The binder covered a patch of dihydrolipoamide acyltransferase from Clostridiaceae where a helix and the loop after it lie beside a strand near the start of the chain. The patch offered hydrophobic methionine, leucine and phenylalanine side chains and exposed backbone, with charged residues close by. The binder itself was a helical miniprotein of 85 residues.

Target sequence: MIDETILGMKRVETRTVESLDTALTMGSGDLEVYATPAMIALMEYTSKELIMSFLSPEETTVGISLSVSHVRATPVGHEVRVSAVITELDGRKITLSLEAHDGEHLIGQGVHERVVVDRDRFMGKIGK

Starting binder: SAASKEEIREARREVARLLDRLWREVQRGGVSTKDSRELNQMAHANLSEEEMEAYHELARERYRESPDKAKVKRKIERLRRIALQ

Predicted complex (target, then binder):
Amino acid sequence: MIDETILGMKRVETRTVESLDTALTMGSGDLEVYATPAMIALMEYTSKELIMSFLSPEETTVGISLSVSHVRATPVGHEVRVSAVITELDGRKITLSLEAHDGEHLIGQGVHERVVVDRDRFMGKIGK
Amino acid sequence: SAASKEEIREARREVARLLDRLWREVQRGGVSTKDSRELNQMAHANLSEEEMEAYHELARERYRESPDKAKVKRKIERLRRIALQ
Repeated sequence: MIDETILGMKRVETRTVESLDTALTMGSGDLEVYATPAMIALMEYTSKELIMSFLSPEETTVGISLSVSHVRATPVGHEVRVSAVITELDGRKITLSLEAHDGEHLIGQGVHERVVVDRDRFMGKIGK
Repeated sequence: SAASKEEIREARREVARLLDRLWREVQRGGVSTKDSRELNQMAHANLSEEEMEAYHELARERYRESPDKAKVKRKIERLRRIALQ
């Protein structure tokens, strides 16, 4: 149930950086370091899964904005920890604060917005 | 066709088994996306609206900034008892 009781709810995800997650492999850069798009994908996954625990099975969320900085390189083999916190509700729009860490070092942070949608109604309207 | 009374009882026993798995994950400090989604789906399908309040209380405790493992355990036990009644 989406109401003010979910404000401040937090989810943390941890992943080991693998070769498939590097900028070199993903094509977003030339170095074998954790890719910015890989970090963002984990941030979005974390946000989506946090909210899903409060939704009915007929519902999901779609992302509508993402503003993120990636300020520190992380090598293959390190564990990245991503957190997402629900900071605002505006009707069906949910705002989340994001952080990513490599150990004690902040590597990225930002803000993300998602909208709660009915699965079937959303899919029935795309491309029209 | 509509699920039989026994099929509903079997599904509610599966909710209890999911809660047992969830508790083991909480003890290890993890959160399984698969188990969380399955619990959400099975609870919504097999519990009444009144019974779902216990599910929502568990979800809120699991995802507060500093979850209390003892409170999580008690809310799991409560929901498990509800599912098996």

The binder's second helix ran past target Y45, E49 and P57, while its third lay against target M9, S53 and F54. All structures and binding outcomes here were computed, not measured. Each trial made one or two swaps in the parent, the best design up to that point, and was compared with it.

## Trial 1: E65G

Binder E65, in a loop, only brushed target G8 and K10. Swapping it for glycine greatly reduced predicted binding, and the variant could not be placed reliably on the target. Such faint contacts hardly explain the drop, though glycine may have made the loop too flexible.

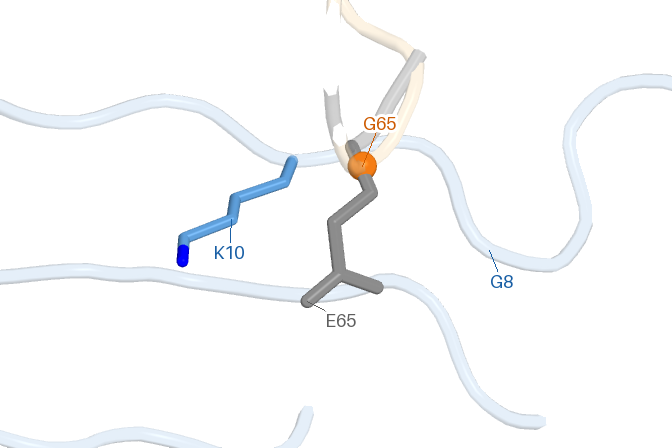
E65G near target G8 and K10, with the old side chain in gray, the new residue in orange and the target's residues in blue. Throughout, dashed lines are the polar contacts of just the one model drawn; the text counts only contacts that most of the models share.

## Trial 2: R37H+H44I

On the binder's second helix, R37 formed a salt bridge with target E49, close to the positive target residues K48 and R119. Binder H44 rested against target S56 and P57. With histidine at 37 and isoleucine at 44, predicted binding fell sharply. No dependable complex emerged, and the cause could have been a lost salt bridge, disturbed packing or both.

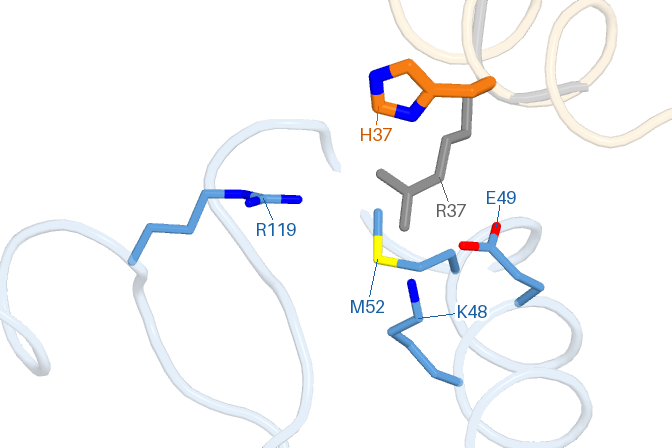
R37H laid onto the parent's pose, beside target K48, E49, M52 and R119.

## Trial 3: H56K+E65P

Lysine replaced H56, a third-helix residue that grazed target M1, and proline replaced E65 near target G8 and K10. Predicted binding was much reduced, and the binder's position became uncertain. Proline may have forced an unsuitable shape on the loop, but its effect could not be separated from the lysine's.

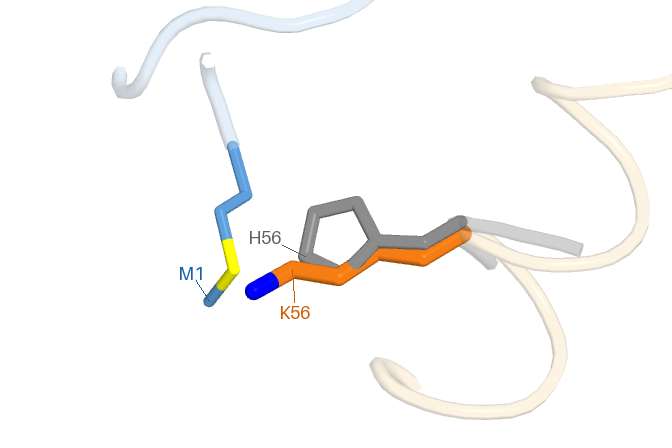
H56K overlaid on the parent's pose, next to target M1.

## Trial 4: Y55N

From the binder's third helix, Y55 hydrogen-bonded to the backbone of target S53. Asparagine in its place brought a large reduction in predicted binding, with no trustworthy pose to inspect. Asparagine can form hydrogen bonds too, but it was probably too short to reach the same partner.

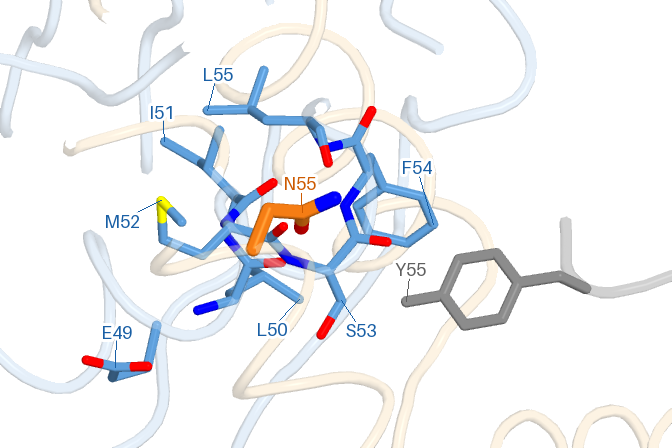
Y55N placed on the parent's pose, with target residues E49 through L55.

## Trial 5: V31A+Y63N

Binder V31, in a loop, made only glancing contact with target R11. Y63, on the third helix, nestled among target M9, R11, L50, S53 and F54. It also hydrogen-bonded to target S53 and, backbone to backbone, to target K10.

Changing them to alanine and asparagine reduced predicted binding steeply and left no clear pose. Removing a ring from that largely hydrophobic site is a plausible cause, although neither swap was tried alone.

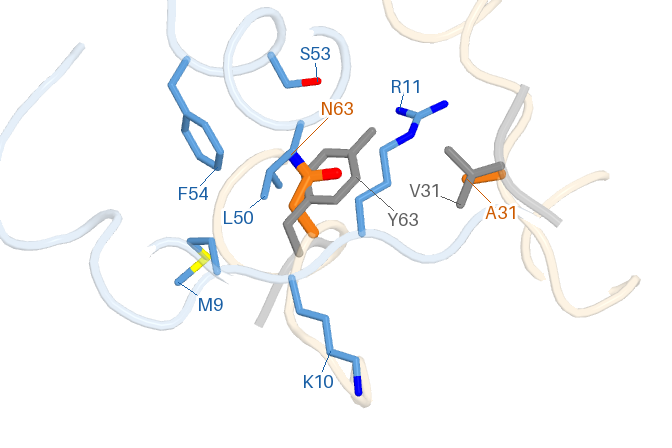
Y63N and V31A on the parent's pose, with target M9, K10, R11, L50, S53 and F54.

## Trial 6: V31R

Here the loop valine that skimmed target R11 became arginine. Predicted binding dropped far below the parent's. The complex was too uncertain to show new contacts, but a positive charge beside the target's arginine may have been repelled.

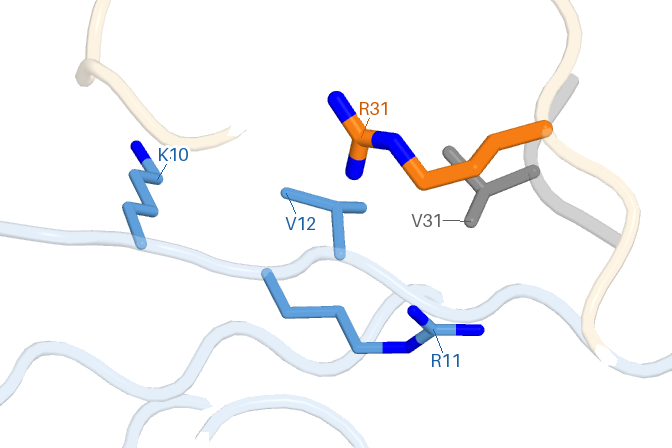
V31R beside target K10, R11 and V12.

## Trial 7: T33F+E65G

On the binder's second helix, T33 hydrogen-bonded to target R11 and Y45 and sat against target Y45 and E49. It became phenylalanine, while E65, near target G8 and K10, became glycine.

The pair greatly reduced predicted binding and gave no reliable complex. Phenylalanine lacks threonine's hydroxyl, but E65G had caused a large drop by itself, so this trial said little about position 33.

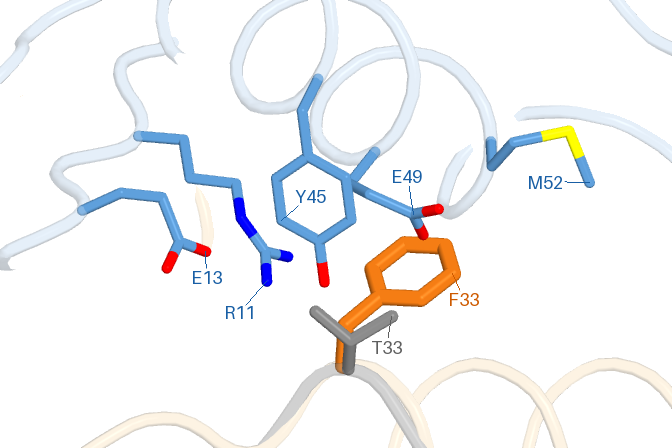
T33F superimposed on the parent's pose, among target R11, E13, Y45, E49 and M52.

## Trial 8: R37H+A59Y

Histidine again replaced binder R37, the partner of target E49, and tyrosine replaced A59, which lay against target F54 from the third helix. The result was a steep reduction in predicted binding, without a settled pose. Histidine, shorter and mostly neutral, may have lost the salt bridge, or tyrosine may have crowded target F54.

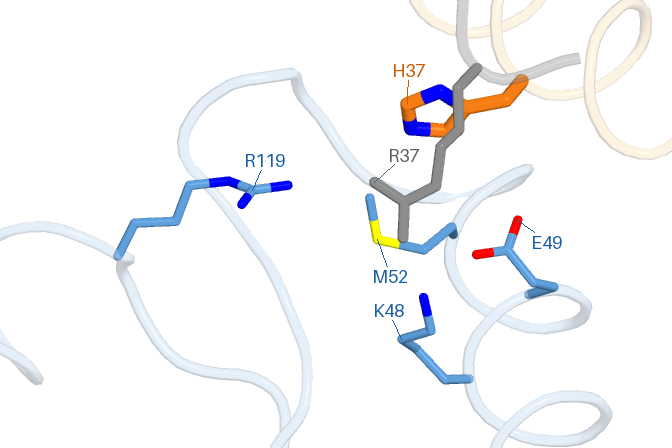
R37H with target K48, E49, M52 and R119.

## Trial 9: Y63H

Binder Y63, lodged between the target's strand at M9 and its helix at L50 and F54, became histidine. Predicted binding improved, and Y63H was carried forward in the new parent.

H63 kept the packing against target M9, L50 and F54 and the backbone hydrogen bond to target K10, which it now also leaned on. It gave up the contacts with target R11 and S53. Elsewhere, binder E65 gained packing and a salt bridge with target K10, while binder T33 lost its hydrogen bond to target R11. The smaller ring may have filled the site while letting the neighboring loop settle closer to the strand.

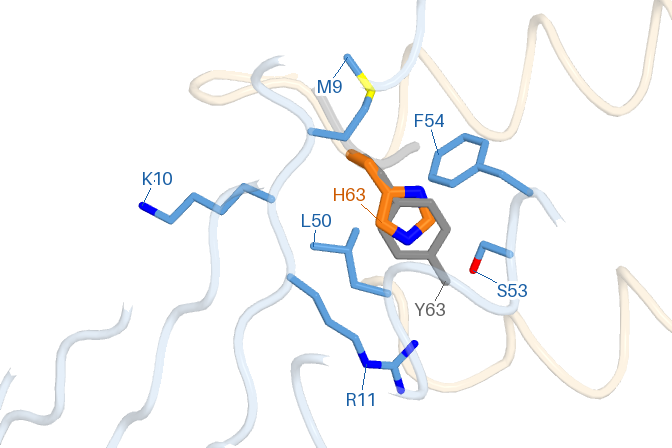
Y63H among target M9, K10, R11, L50, S53 and F54.

## Trial 10: K34D

K34, on the binder's second helix, scarcely reached target R11. Reversing its charge with aspartate left predicted binding greatly reduced and the pose unresolved. The contacts did not explain this, since a negative charge near arginine would ordinarily seem favorable.

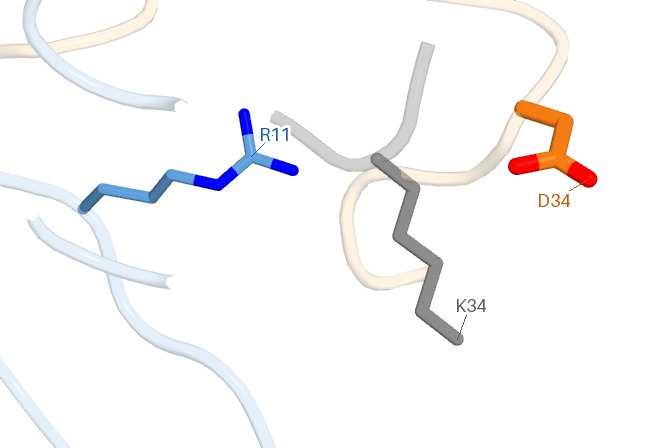
K34D laid onto the parent's pose, near target R11.

## Trial 11: R37E

In this parent, binder R37 rested on target M52 as well as pairing with target E49, still close to target K48 and R119. Glutamate at this position cut predicted binding sharply, and no credible pose remained. An acid might have suited the two positive neighbors, but trading attraction to target E49 for repulsion probably mattered more.

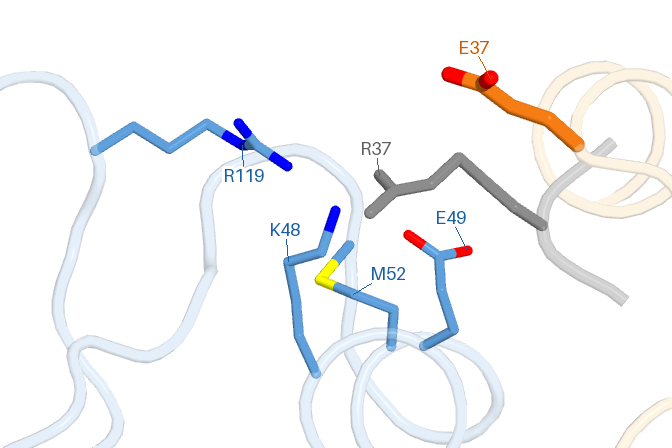
R37E overlaid on the parent's pose, with target K48, E49, M52 and R119.

## Trial 12: K34D+H56Y

Aspartate again replaced binder K34, at the fringe of target R11. Tyrosine replaced H56, which had no lasting target contact in this parent. Predicted binding was essentially unchanged, so the parent was kept.

D34 made no stable contact, but Y56 lay against target F54, and binder T33 gained hydrogen bonds to target R11 and E13. Since K34D alone had been so costly, H56Y appeared to compensate, perhaps through the added aromatic packing.

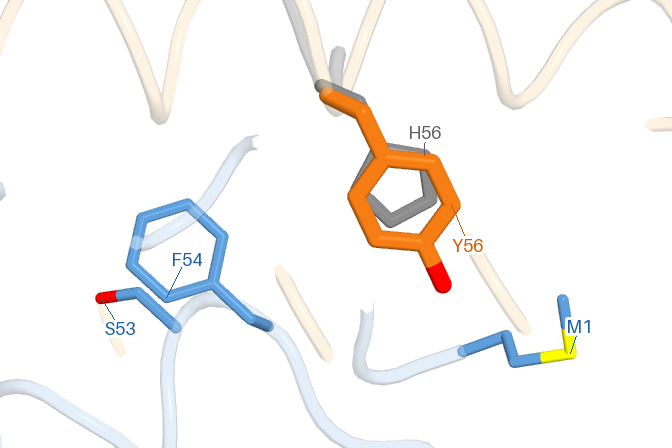
H56Y beside target M1, S53 and F54.

## Trial 13: E65G

The glycine swap returned, now in a parent whose E65 lay against target K10 and formed a salt bridge with it. Predicted binding was heavily reduced, and the binder had no well-defined placement. Glycine had also been costly before that bridge existed, so a loosened loop would fit both results better than the lost charge pair alone.

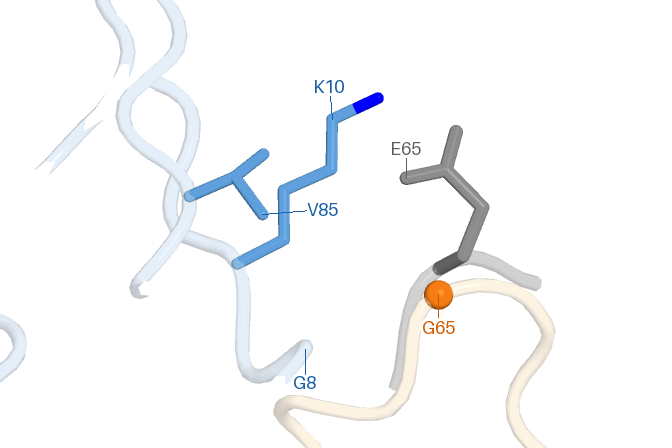
E65G with target G8, K10 and V85.

## Trial 14: Y55L

Binder Y55, still hydrogen-bonded to the backbone of target S53, became leucine. A large reduction in predicted binding followed, with no dependable structure of the complex. Neither polar asparagine nor hydrophobic leucine could stand in, suggesting that the position needed tyrosine's reach and hydroxyl together.

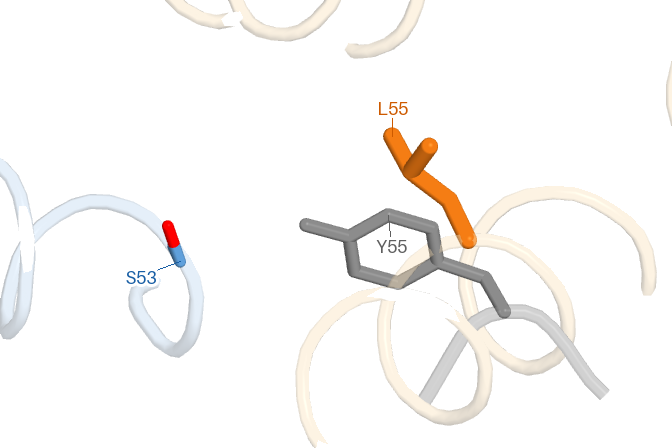
Y55L next to target S53.

## Trial 15: A59G

Glycine removed the methyl group that binder A59 presented to target F54. Predicted binding fell a long way, and the pose became unreliable. The swap may have both left a gap and weakened the helix, which alanine supports far better than glycine.

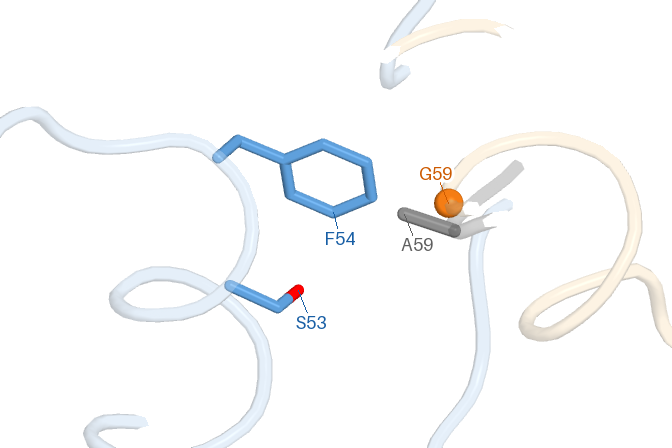
A59G near target S53 and F54.

## Trial 16: R9A+H56Y

Neither R9, on the binder's first helix, nor H56, on its third, touched the target consistently. Swapping them for alanine and tyrosine greatly improved predicted binding, and both swaps were kept.

A9 remained out of contact, whereas Y56 settled against target M1 and F54 and hydrogen-bonded to the backbone of target M1. Binder R60 also reached target F54, and T33 regained its hydrogen bond to target R11, although E65 lost its packing and salt bridge with target K10. Fuller coverage of target F54 is a likely contributor, consistent with trial 12. Still, R9A was never tried alone, so the gain belongs to the pair.

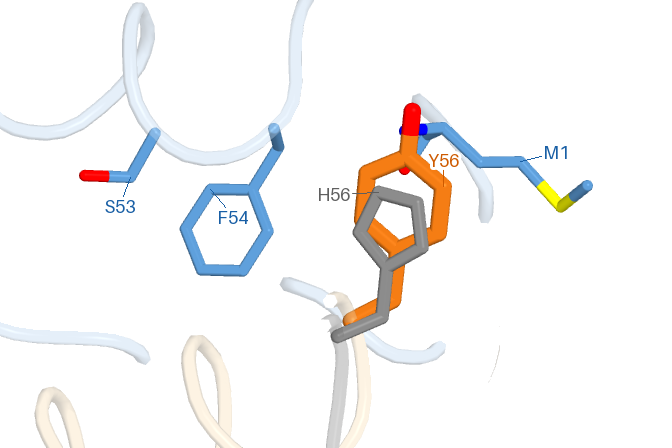
H56Y with target M1, S53 and F54.

## What the predictions favor

The best design was R9A+H56Y+Y63H, with a confidently modelled interface and predicted binding far above that of the starting binder.

Final binder: SAASKEEIAEARREVARLLDRLWREVQRGGVSTKDSRELNQMAHANLSEEEMEAYYELARERHRESPDKAKVKRKIERLRRIALQ

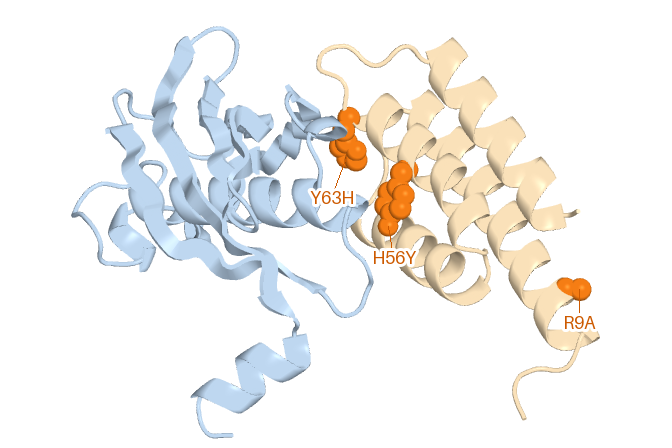
The whole final complex, with the target in pale blue, the binder in pale orange and side chains that differ from the start as orange spheres.

The predictions favor a third helix that surrounds target F54 and hydrogen-bonds to nearby backbone. That means tyrosines at binder positions 55 and 56, reaching target S53 and M1, a small alanine at 59, and a compact histidine ring at 63 against target M9, L50 and F54. Binder R60 added packing on target T5, M9 and F54, but was never varied.

On the second helix, they favor a long, positive side chain at 37 to pair with target E49. Binder T33 supplied hydrogen bonds to target R11 and Y45, N40 bonded to the backbone of target M52 and L55, and Q41 and H44 covered target P57. None of those four was changed alone, so the case for them rests on their modelled contacts.

The swaps to avoid are glycine at 59 or 65, shorter side chains at 55, arginine at 31, glutamate at 37 and aspartate at 34. Positions 31, 34 and 65 deserve care despite their light contacts, because a single swap at each sharply reduced predicted binding.